# Fitting a nanobody to the helical face of a DNA-binding protein

The surface this nanobody covers is largely helical, with a nonpolar patch flanked by charged side chains and loops. It belongs to the target, a DNA-binding protein from Pseudomonadales, and the sequence shown may be just one domain.

Target sequence: MDSVRDRALQLIKAVGPKRLSEKGGKNYDRWRNISSEKIRIGTEEIGILAEAFPEYALWLVSGRVEPEGGHRSPDYDEANRNLTDQDAG

Starting nanobody: ELQLVESGGGLVQAGGSLTVSCAASGFTLSTYLMGWSRQAPGKERELVAAILTSGLTIYADTVKGRFTISRDNAKNTLYLQMNSLKPEDTAMYYCAKIGDGGDDGPAYWGQGTQVTVSG

All structures and binding outcomes here come from prediction rather than experiment. Numbering is sequential along each chain, not by an antibody scheme. Every edit is to the binder, and each design is built on and compared with the baseline, the best design so far.

At the start, the binder's CDR2 loop rests L56 on target A50 and E51, and I58 on target A57, L58 and V61. Binder L33 in CDR1 meets target V4, framework L47 lies against target V61 and S62, and the CDR3 backbone hydrogen-bonds to target R40.

## CDR2 on the helices, CDR3 by the target's N-terminus

The first design combines I to Q at position 58 with G to E at position 101. Predicted binding is weaker, with no reliable pose. Glutamine puts a polar amide where isoleucine covered a nonpolar patch, while glutamate adds bulk and charge where glycine skimmed target R5, G42, T43 and I46. Either could be responsible, and neither is kept.

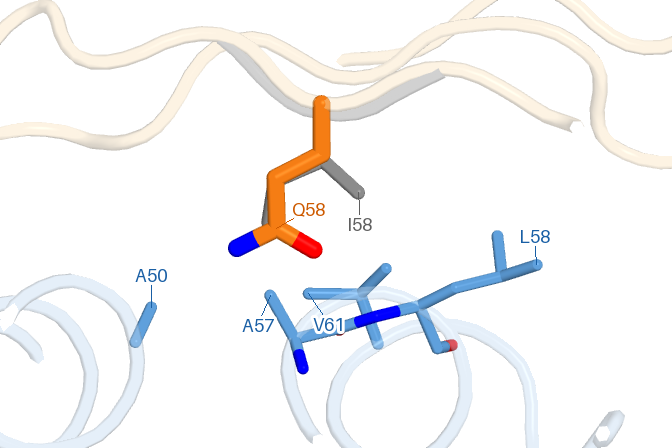
I to Q at position 58, overlaid on the earlier pose, with the old side chain gray, the new one orange and target A50, A57, L58 and V61 blue. Here and below, any dashes link polar atoms that lie close in one sampled model; the text follows the consensus of the predictions, so the two can differ.

S to N at position 54 is computed to be favorable and enters the baseline. Serine only grazes target E51, whereas the longer asparagine also reaches target G47. Its amide may suit this polar spot, though such light contacts explain little.

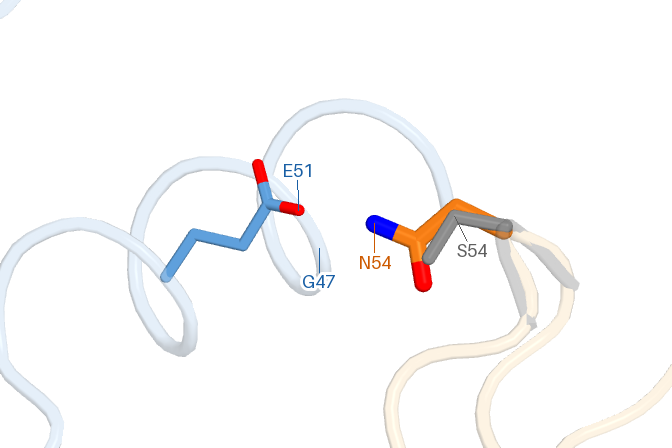
S to N at position 54, beside target G47 and E51.

Pairing N to Y at position 54 with I to L at position 58 sharply decreases predicted affinity, and both are dropped. The complex cannot be modelled with confidence. Tyrosine may be too large beside target G47 and E51, or leucine, which branches farther from the backbone than isoleucine, may fit the nonpolar patch poorly.

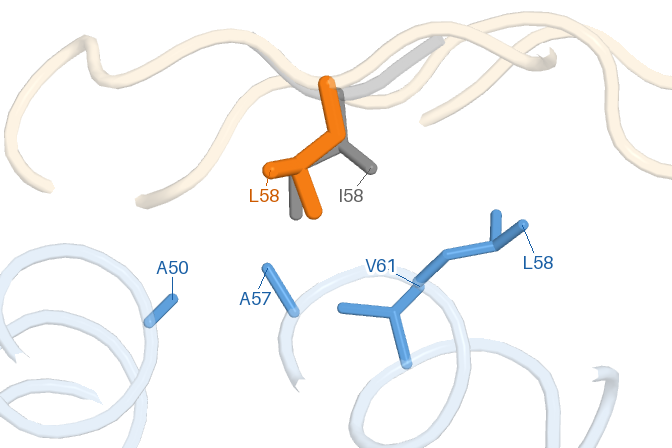
I to L at position 58, with target A50, A57, L58 and V61.

D to S at position 103 leaves predicted binding about the same. This CDR3 aspartate has no lasting target contact. Serine brushes target R5, and binder G101 gains a backbone hydrogen bond to that arginine, but without evident benefit, so aspartate stays.

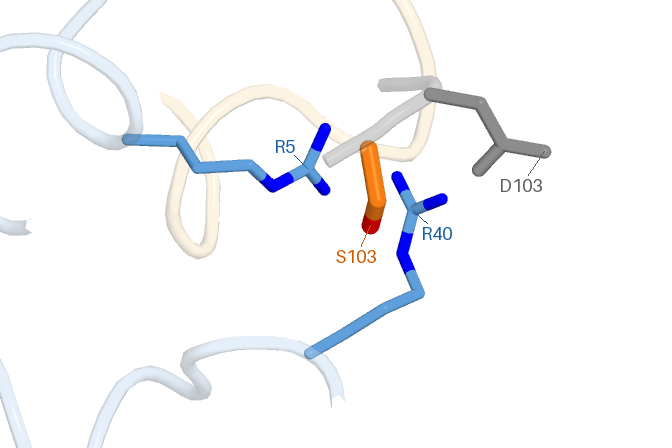
D to S at position 103 near target R5 and R40, with the old binder overlaid on the new pose.

A design with L to F at position 56 and D to H at position 100 is expected to be a weaker binder and is set aside. Phenylalanine covers target A50 and E51 as leucine did, and binder N54 gains a hydrogen bond to that glutamate. Histidine keeps aspartate's faint contacts with target R5 and T43 and adds G42. Losing a negative charge near the arginine may be costly, but this pair cannot establish that.

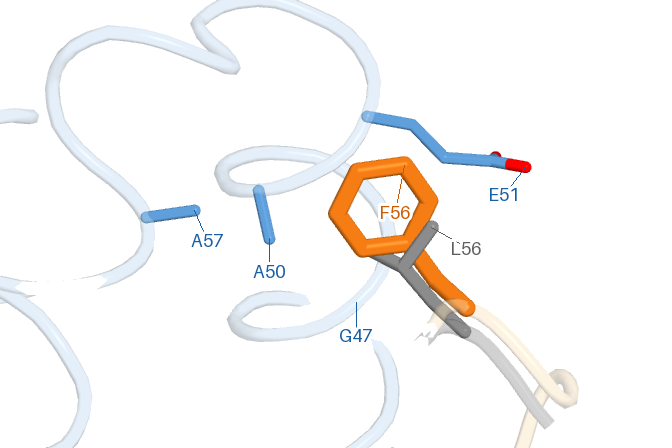
L to F at position 56, with target G47, A50, E51 and A57.

L to F at position 52 together with L to F at position 56 is predicted to stabilize the complex, and both join N54 in the baseline. At 52, glancing contacts with target I46, G47, A50 and V61 become close packing that also takes in A57. At 56, the ring extends beyond target A50 and E51 to P54. Binder L33 and L47 gain packing on target V61 and binder N54 hydrogen-bonds to target E51, although binder T53 eases off target T43. Broad rings plausibly suit the shallow surface that glycine and alanine leave on a helix.

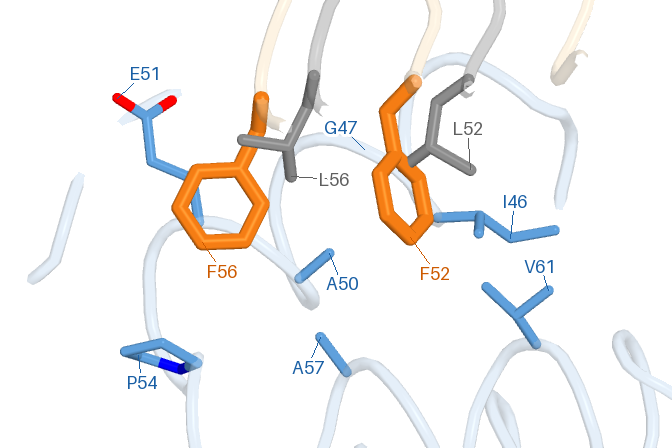
L to F at positions 52 and 56, with target I46, G47, A50, E51, P54, A57 and V61.

With D to V at position 104, predicted affinity holds level and the baseline stands. Valine settles against target V4, where aspartate had no steady partner, and binder T31 gains a backbone hydrogen bond to target T43. Added contacts need not add up to a better design.

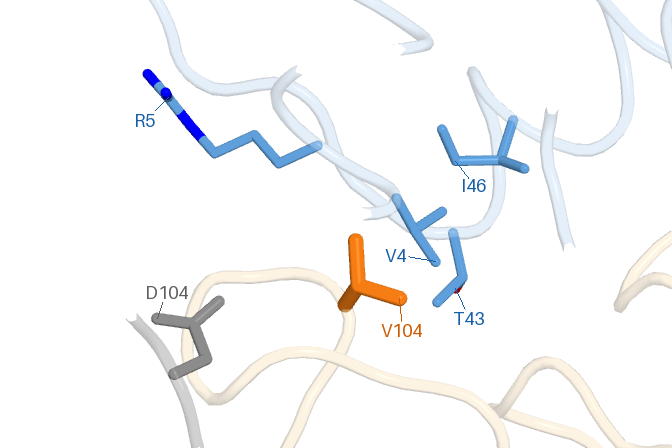
D to V at position 104 near target V4, R5, T43 and I46, with the old binder overlaid on the new pose.

## Around target T43, A50 and P54

Combining T to I at position 53 with F to K at position 56 makes predicted binding much weaker, and no dependable pose emerges. Isoleucine removes a hydroxyl near target T43 and E44. Lysine might seem a partner for target E51, but it gives up the ring lying across target A50, E51 and P54. The two effects cannot be separated, and both edits are discarded.

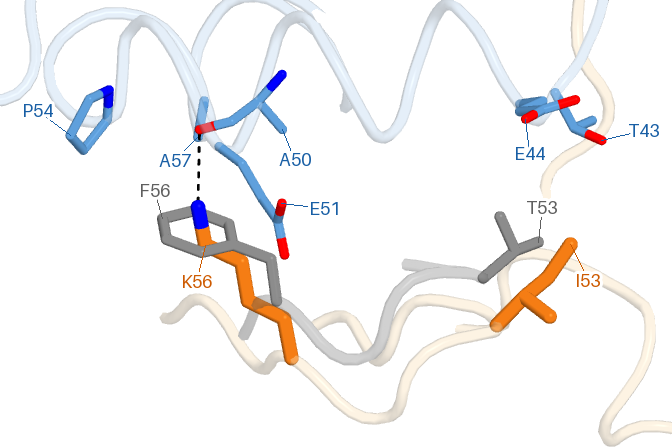
T to I at position 53 and F to K at position 56, with target T43, E44, A50, E51 and P54.

F to Y at position 56 with D to E at position 100 is computed to be unfavorable, so neither is retained. Tyrosine holds target A50 and E51 but loses P54. Glutamate trades aspartate's backbone-to-backbone hydrogen bond with target R5 for packing against target V4, T43 and I46, while binder T53 returns to target T43. Either loss could outweigh the new packing.

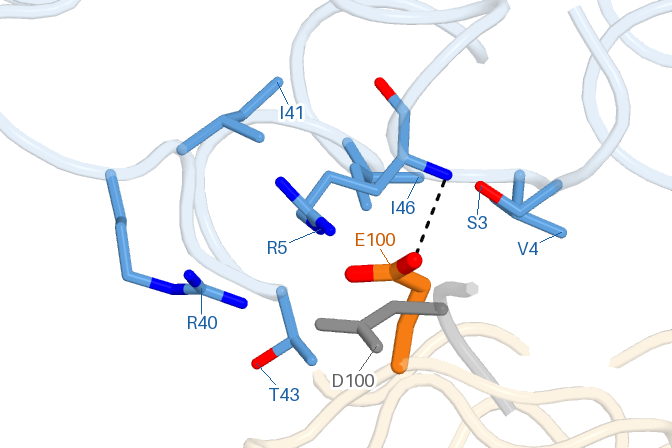
D to E at position 100, with target residues including V4, R5, T43 and I46.

On its own, F to N at position 56 is predicted to destabilize the complex severely, and phenylalanine stays. The pose is too uncertain to read new contacts from. A short polar amide probably cannot replace the ring's broad coverage of target A50, E51 and P54.

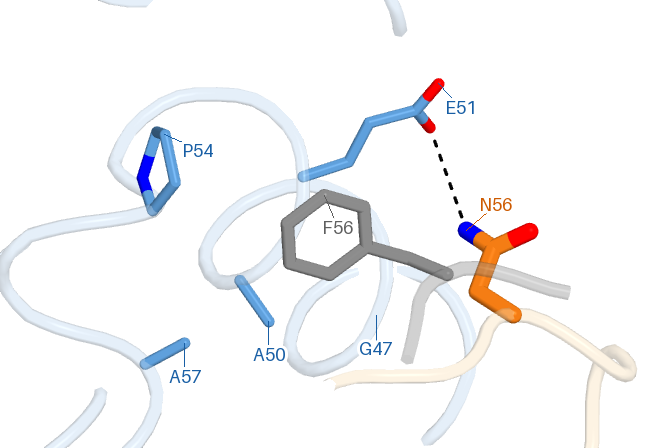
F to N at position 56, with target G47, A50, E51, P54 and A57.

After F to L at position 52 and F to G at position 56, predicted affinity decreases steeply, and the baseline is unchanged. Leucine merely skims target I46, G47, A50 and V61, and glycine holds no steady contact. Binder N54 loses its hold on target G47, as does binder L47 on target V61. A new salt bridge from binder E46 to target R64, close to the like-charged target E66, and a hydrogen bond from binder T53 to target T43 apparently cannot compensate.

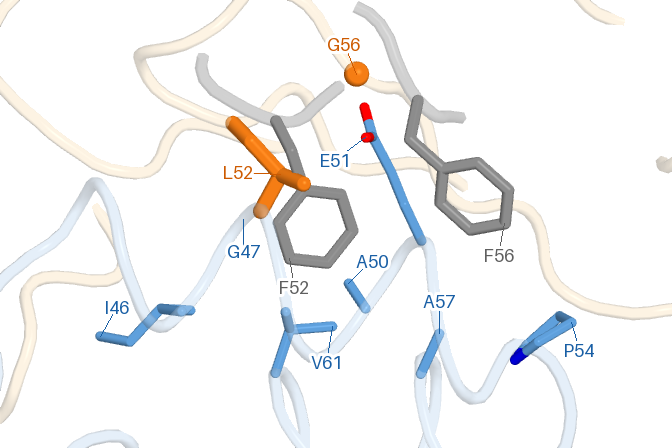
F to L at position 52 and F to G at position 56, with target I46, G47, A50, E51, P54 and V61.

## CDR3 near target V4 and R40

D to S at position 103, now on the baseline with both phenylalanines, again makes little difference to predicted binding and is not adopted. Serine lightly touches target S3 and V4, where aspartate had no regular contact. Elsewhere, binder E46 replaces D61 as the acid near target E66, and binder D61 loses its hydrogen bond to the target G69 backbone.

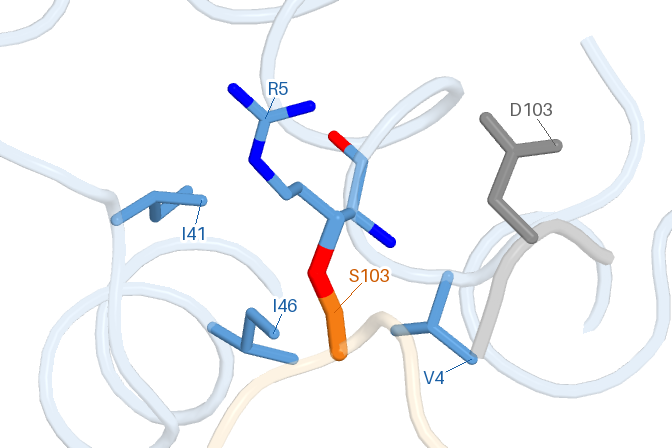
D to S at position 103 near target V4, R5, I41 and I46, with the old binder overlaid on the new pose.

G to K at position 102 is computed to be neutral, so glycine remains. In this baseline the glycine has no persistent contact, and lysine only grazes target R40. The added charge probably stays mostly in solvent.

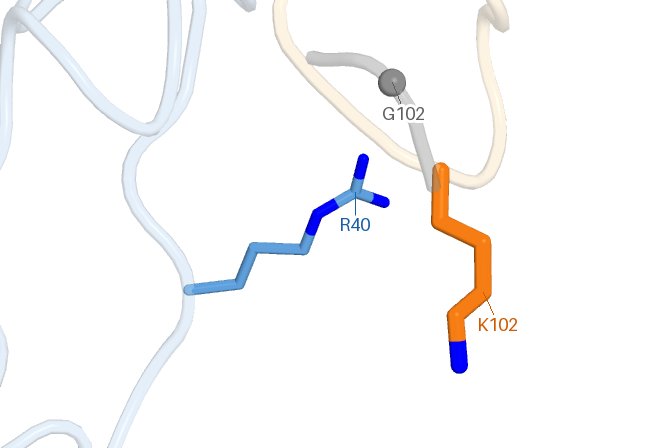
G to K at position 102 near target R40, with the old binder overlaid on the new pose.

## The nonpolar patch and its borders

I to W at position 58 yields what is expected to be a far weaker binder and is rejected. Tryptophan still contacts target A57 and L58, but binder L47 loses target S62, binder F56 loses target P54, and binder D61 loses its backbone hydrogen bond to target E66. The bulky indole seems to wedge the surrounding interface apart.

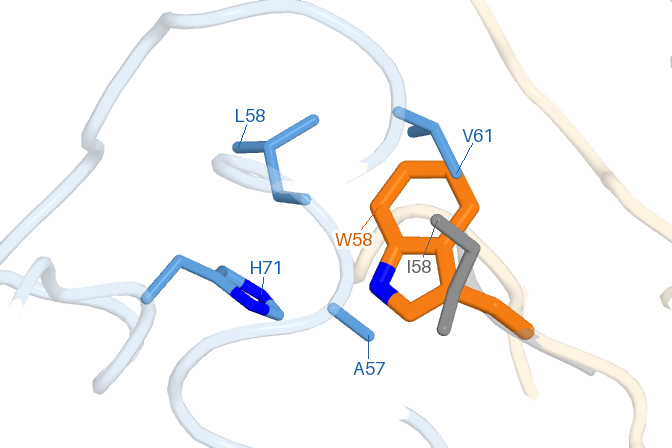
I to W at position 58, with target A57, L58, V61 and H71.

Reverting F to L at position 56 weakens predicted binding, so the ring is kept. Leucine retains target A50 but not E51 or P54, and binder N54 loses its packing on target G47 and its hydrogen bond to target E51. This single edit isolates a benefit of phenylalanine, which may also help seat its neighbor.

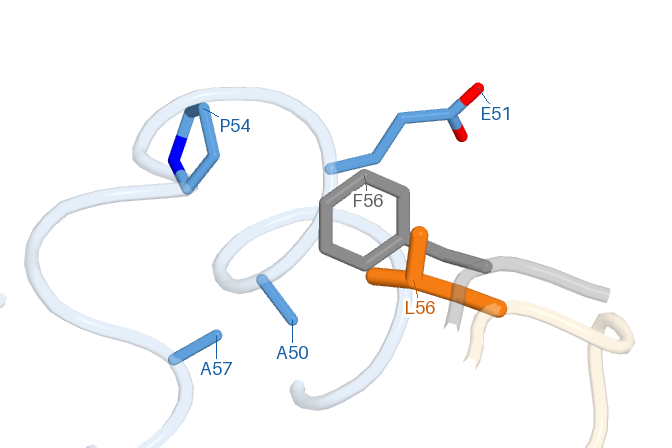
F to L at position 56, with target A50, E51, P54 and A57.

G to S at position 99 scarcely moves predicted affinity and is not carried forward. Both residues just brush target V4. Binder D100 gains packing on that valine, perhaps offsetting contacts lost with target V61, S62 and G69.

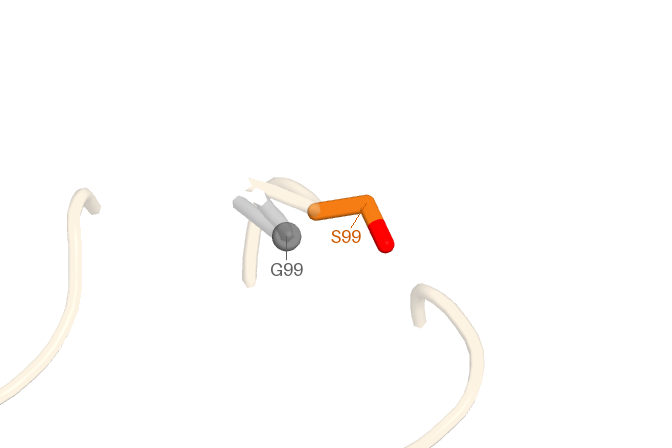
G to S at position 99, with no target residue near enough to draw.

F to L at position 52 with Y to F at position 59 leaves predicted binding essentially unchanged, and the baseline holds. Of the ring's packing partners, leucine keeps only target I46. Binder L33 and L47 lose target V61, while binder T53 regains target T43. Position 59 bonds to target H71 through its backbone, so that link survives removal of the hydroxyl. Unless the edits offset each other, the ring at 52 matters less than its contacts suggest.

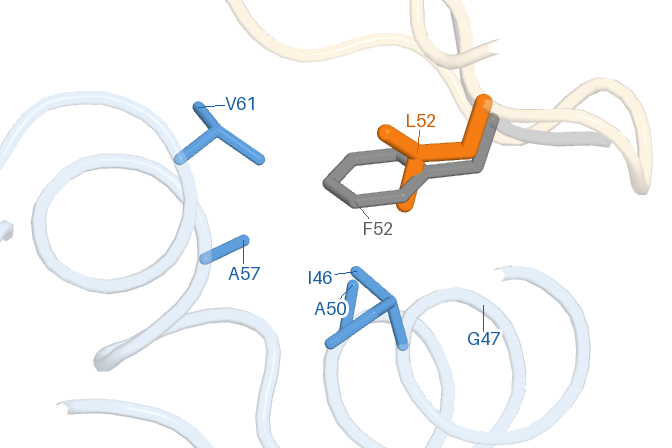
F to L at position 52, with target I46, G47, A50, A57 and V61.

Y to A at position 59 plus I to R at position 98 is computed to be strongly unfavorable, gives no trustworthy pose and is dropped. Arginine brings charge to where isoleucine lay against target V61. Alanine could still make the backbone bond to target H71, but removes a ring that may support CDR2. Either edit could be the cause.

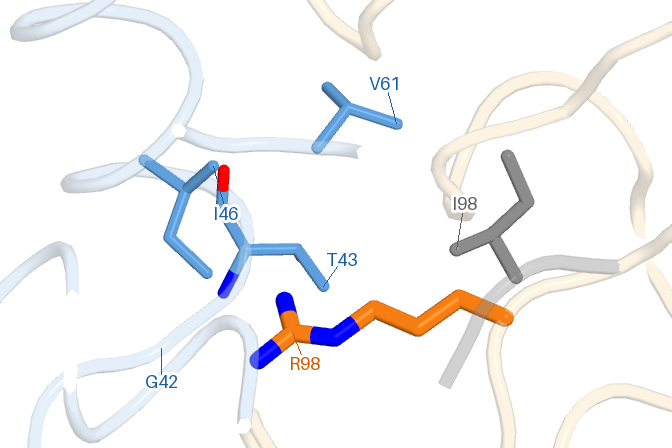
I to R at position 98, overlaid on the earlier pose, with target G42, T43, I46 and V61.

With I to V at position 58, predicted affinity increases, and valine enters the baseline. It keeps isoleucine's beta branch and its packing on target A57 and L58 with one carbon fewer. Binder D100 gains a salt bridge to target R5, binder T53 settles on target T43, and binder D61 is no longer close to the like charge of target E66. Binder F52 gives up target V61, and binder D61 its hydrogen bond to target G69. The smaller side chain may let the whole nanobody sit more comfortably.

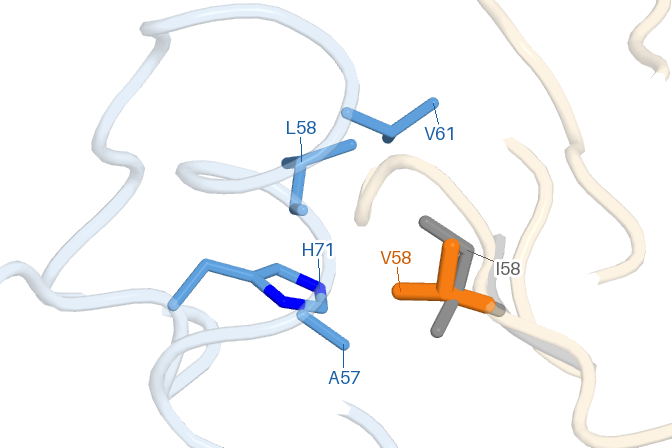
I to V at position 58, with target A57, L58, V61 and H71.

## The whole interface

This design is the best overall, with predicted binding much stronger than at the start. It carries L to F at position 52, S to N at position 54, L to F at position 56 and I to V at position 58.

Final nanobody: ELQLVESGGGLVQAGGSLTVSCAASGFTLSTYLMGWSRQAPGKERELVAAIFTNGFTVYADTVKGRFTISRDNAKNTLYLQMNSLKPEDTAMYYCAKIGDGGDDGPAYWGQGTQVTVSG

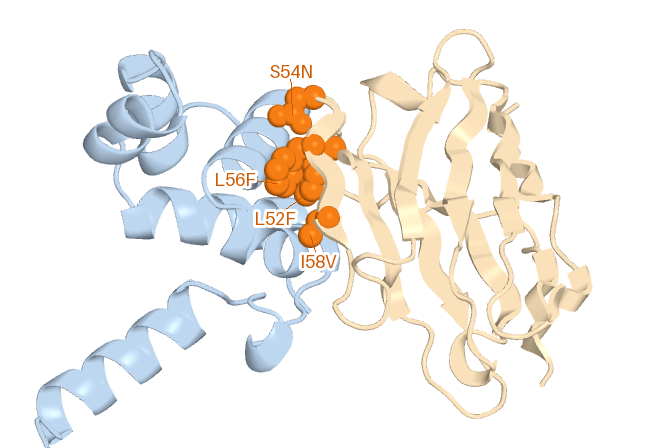
The final complex, with the target pale blue, the binder pale orange and side chains that differ from the start as orange spheres.

The predictions favor an interface carried by CDR2. Binder position 56 does best with phenylalanine across target A50, E51 and P54, and position 58 with a compact, beta-branched nonpolar residue on target A57 and L58. Asparagine at 54 supplies hydrogen bonds to target E51 and the G47 backbone. Phenylalanine at 52 covers the adjoining helix surface, although leucine may serve too.

Around this core, binder L33, L47, A50 and I98 enclose target V61, which argues for keeping them nonpolar. In CDR3, D100 forms a salt bridge with target R5, and D104 with target R5 and R40. Aspartate is the prudent choice at 100, though it is replaced only in paired edits, while the single edits at 99, 102, 103 and 104 make little predicted difference.

Above all, the predictions disfavor a short polar residue at 56 and a bulky one at 58. They reward broad coverage at the first site and a small, snug side chain at the second.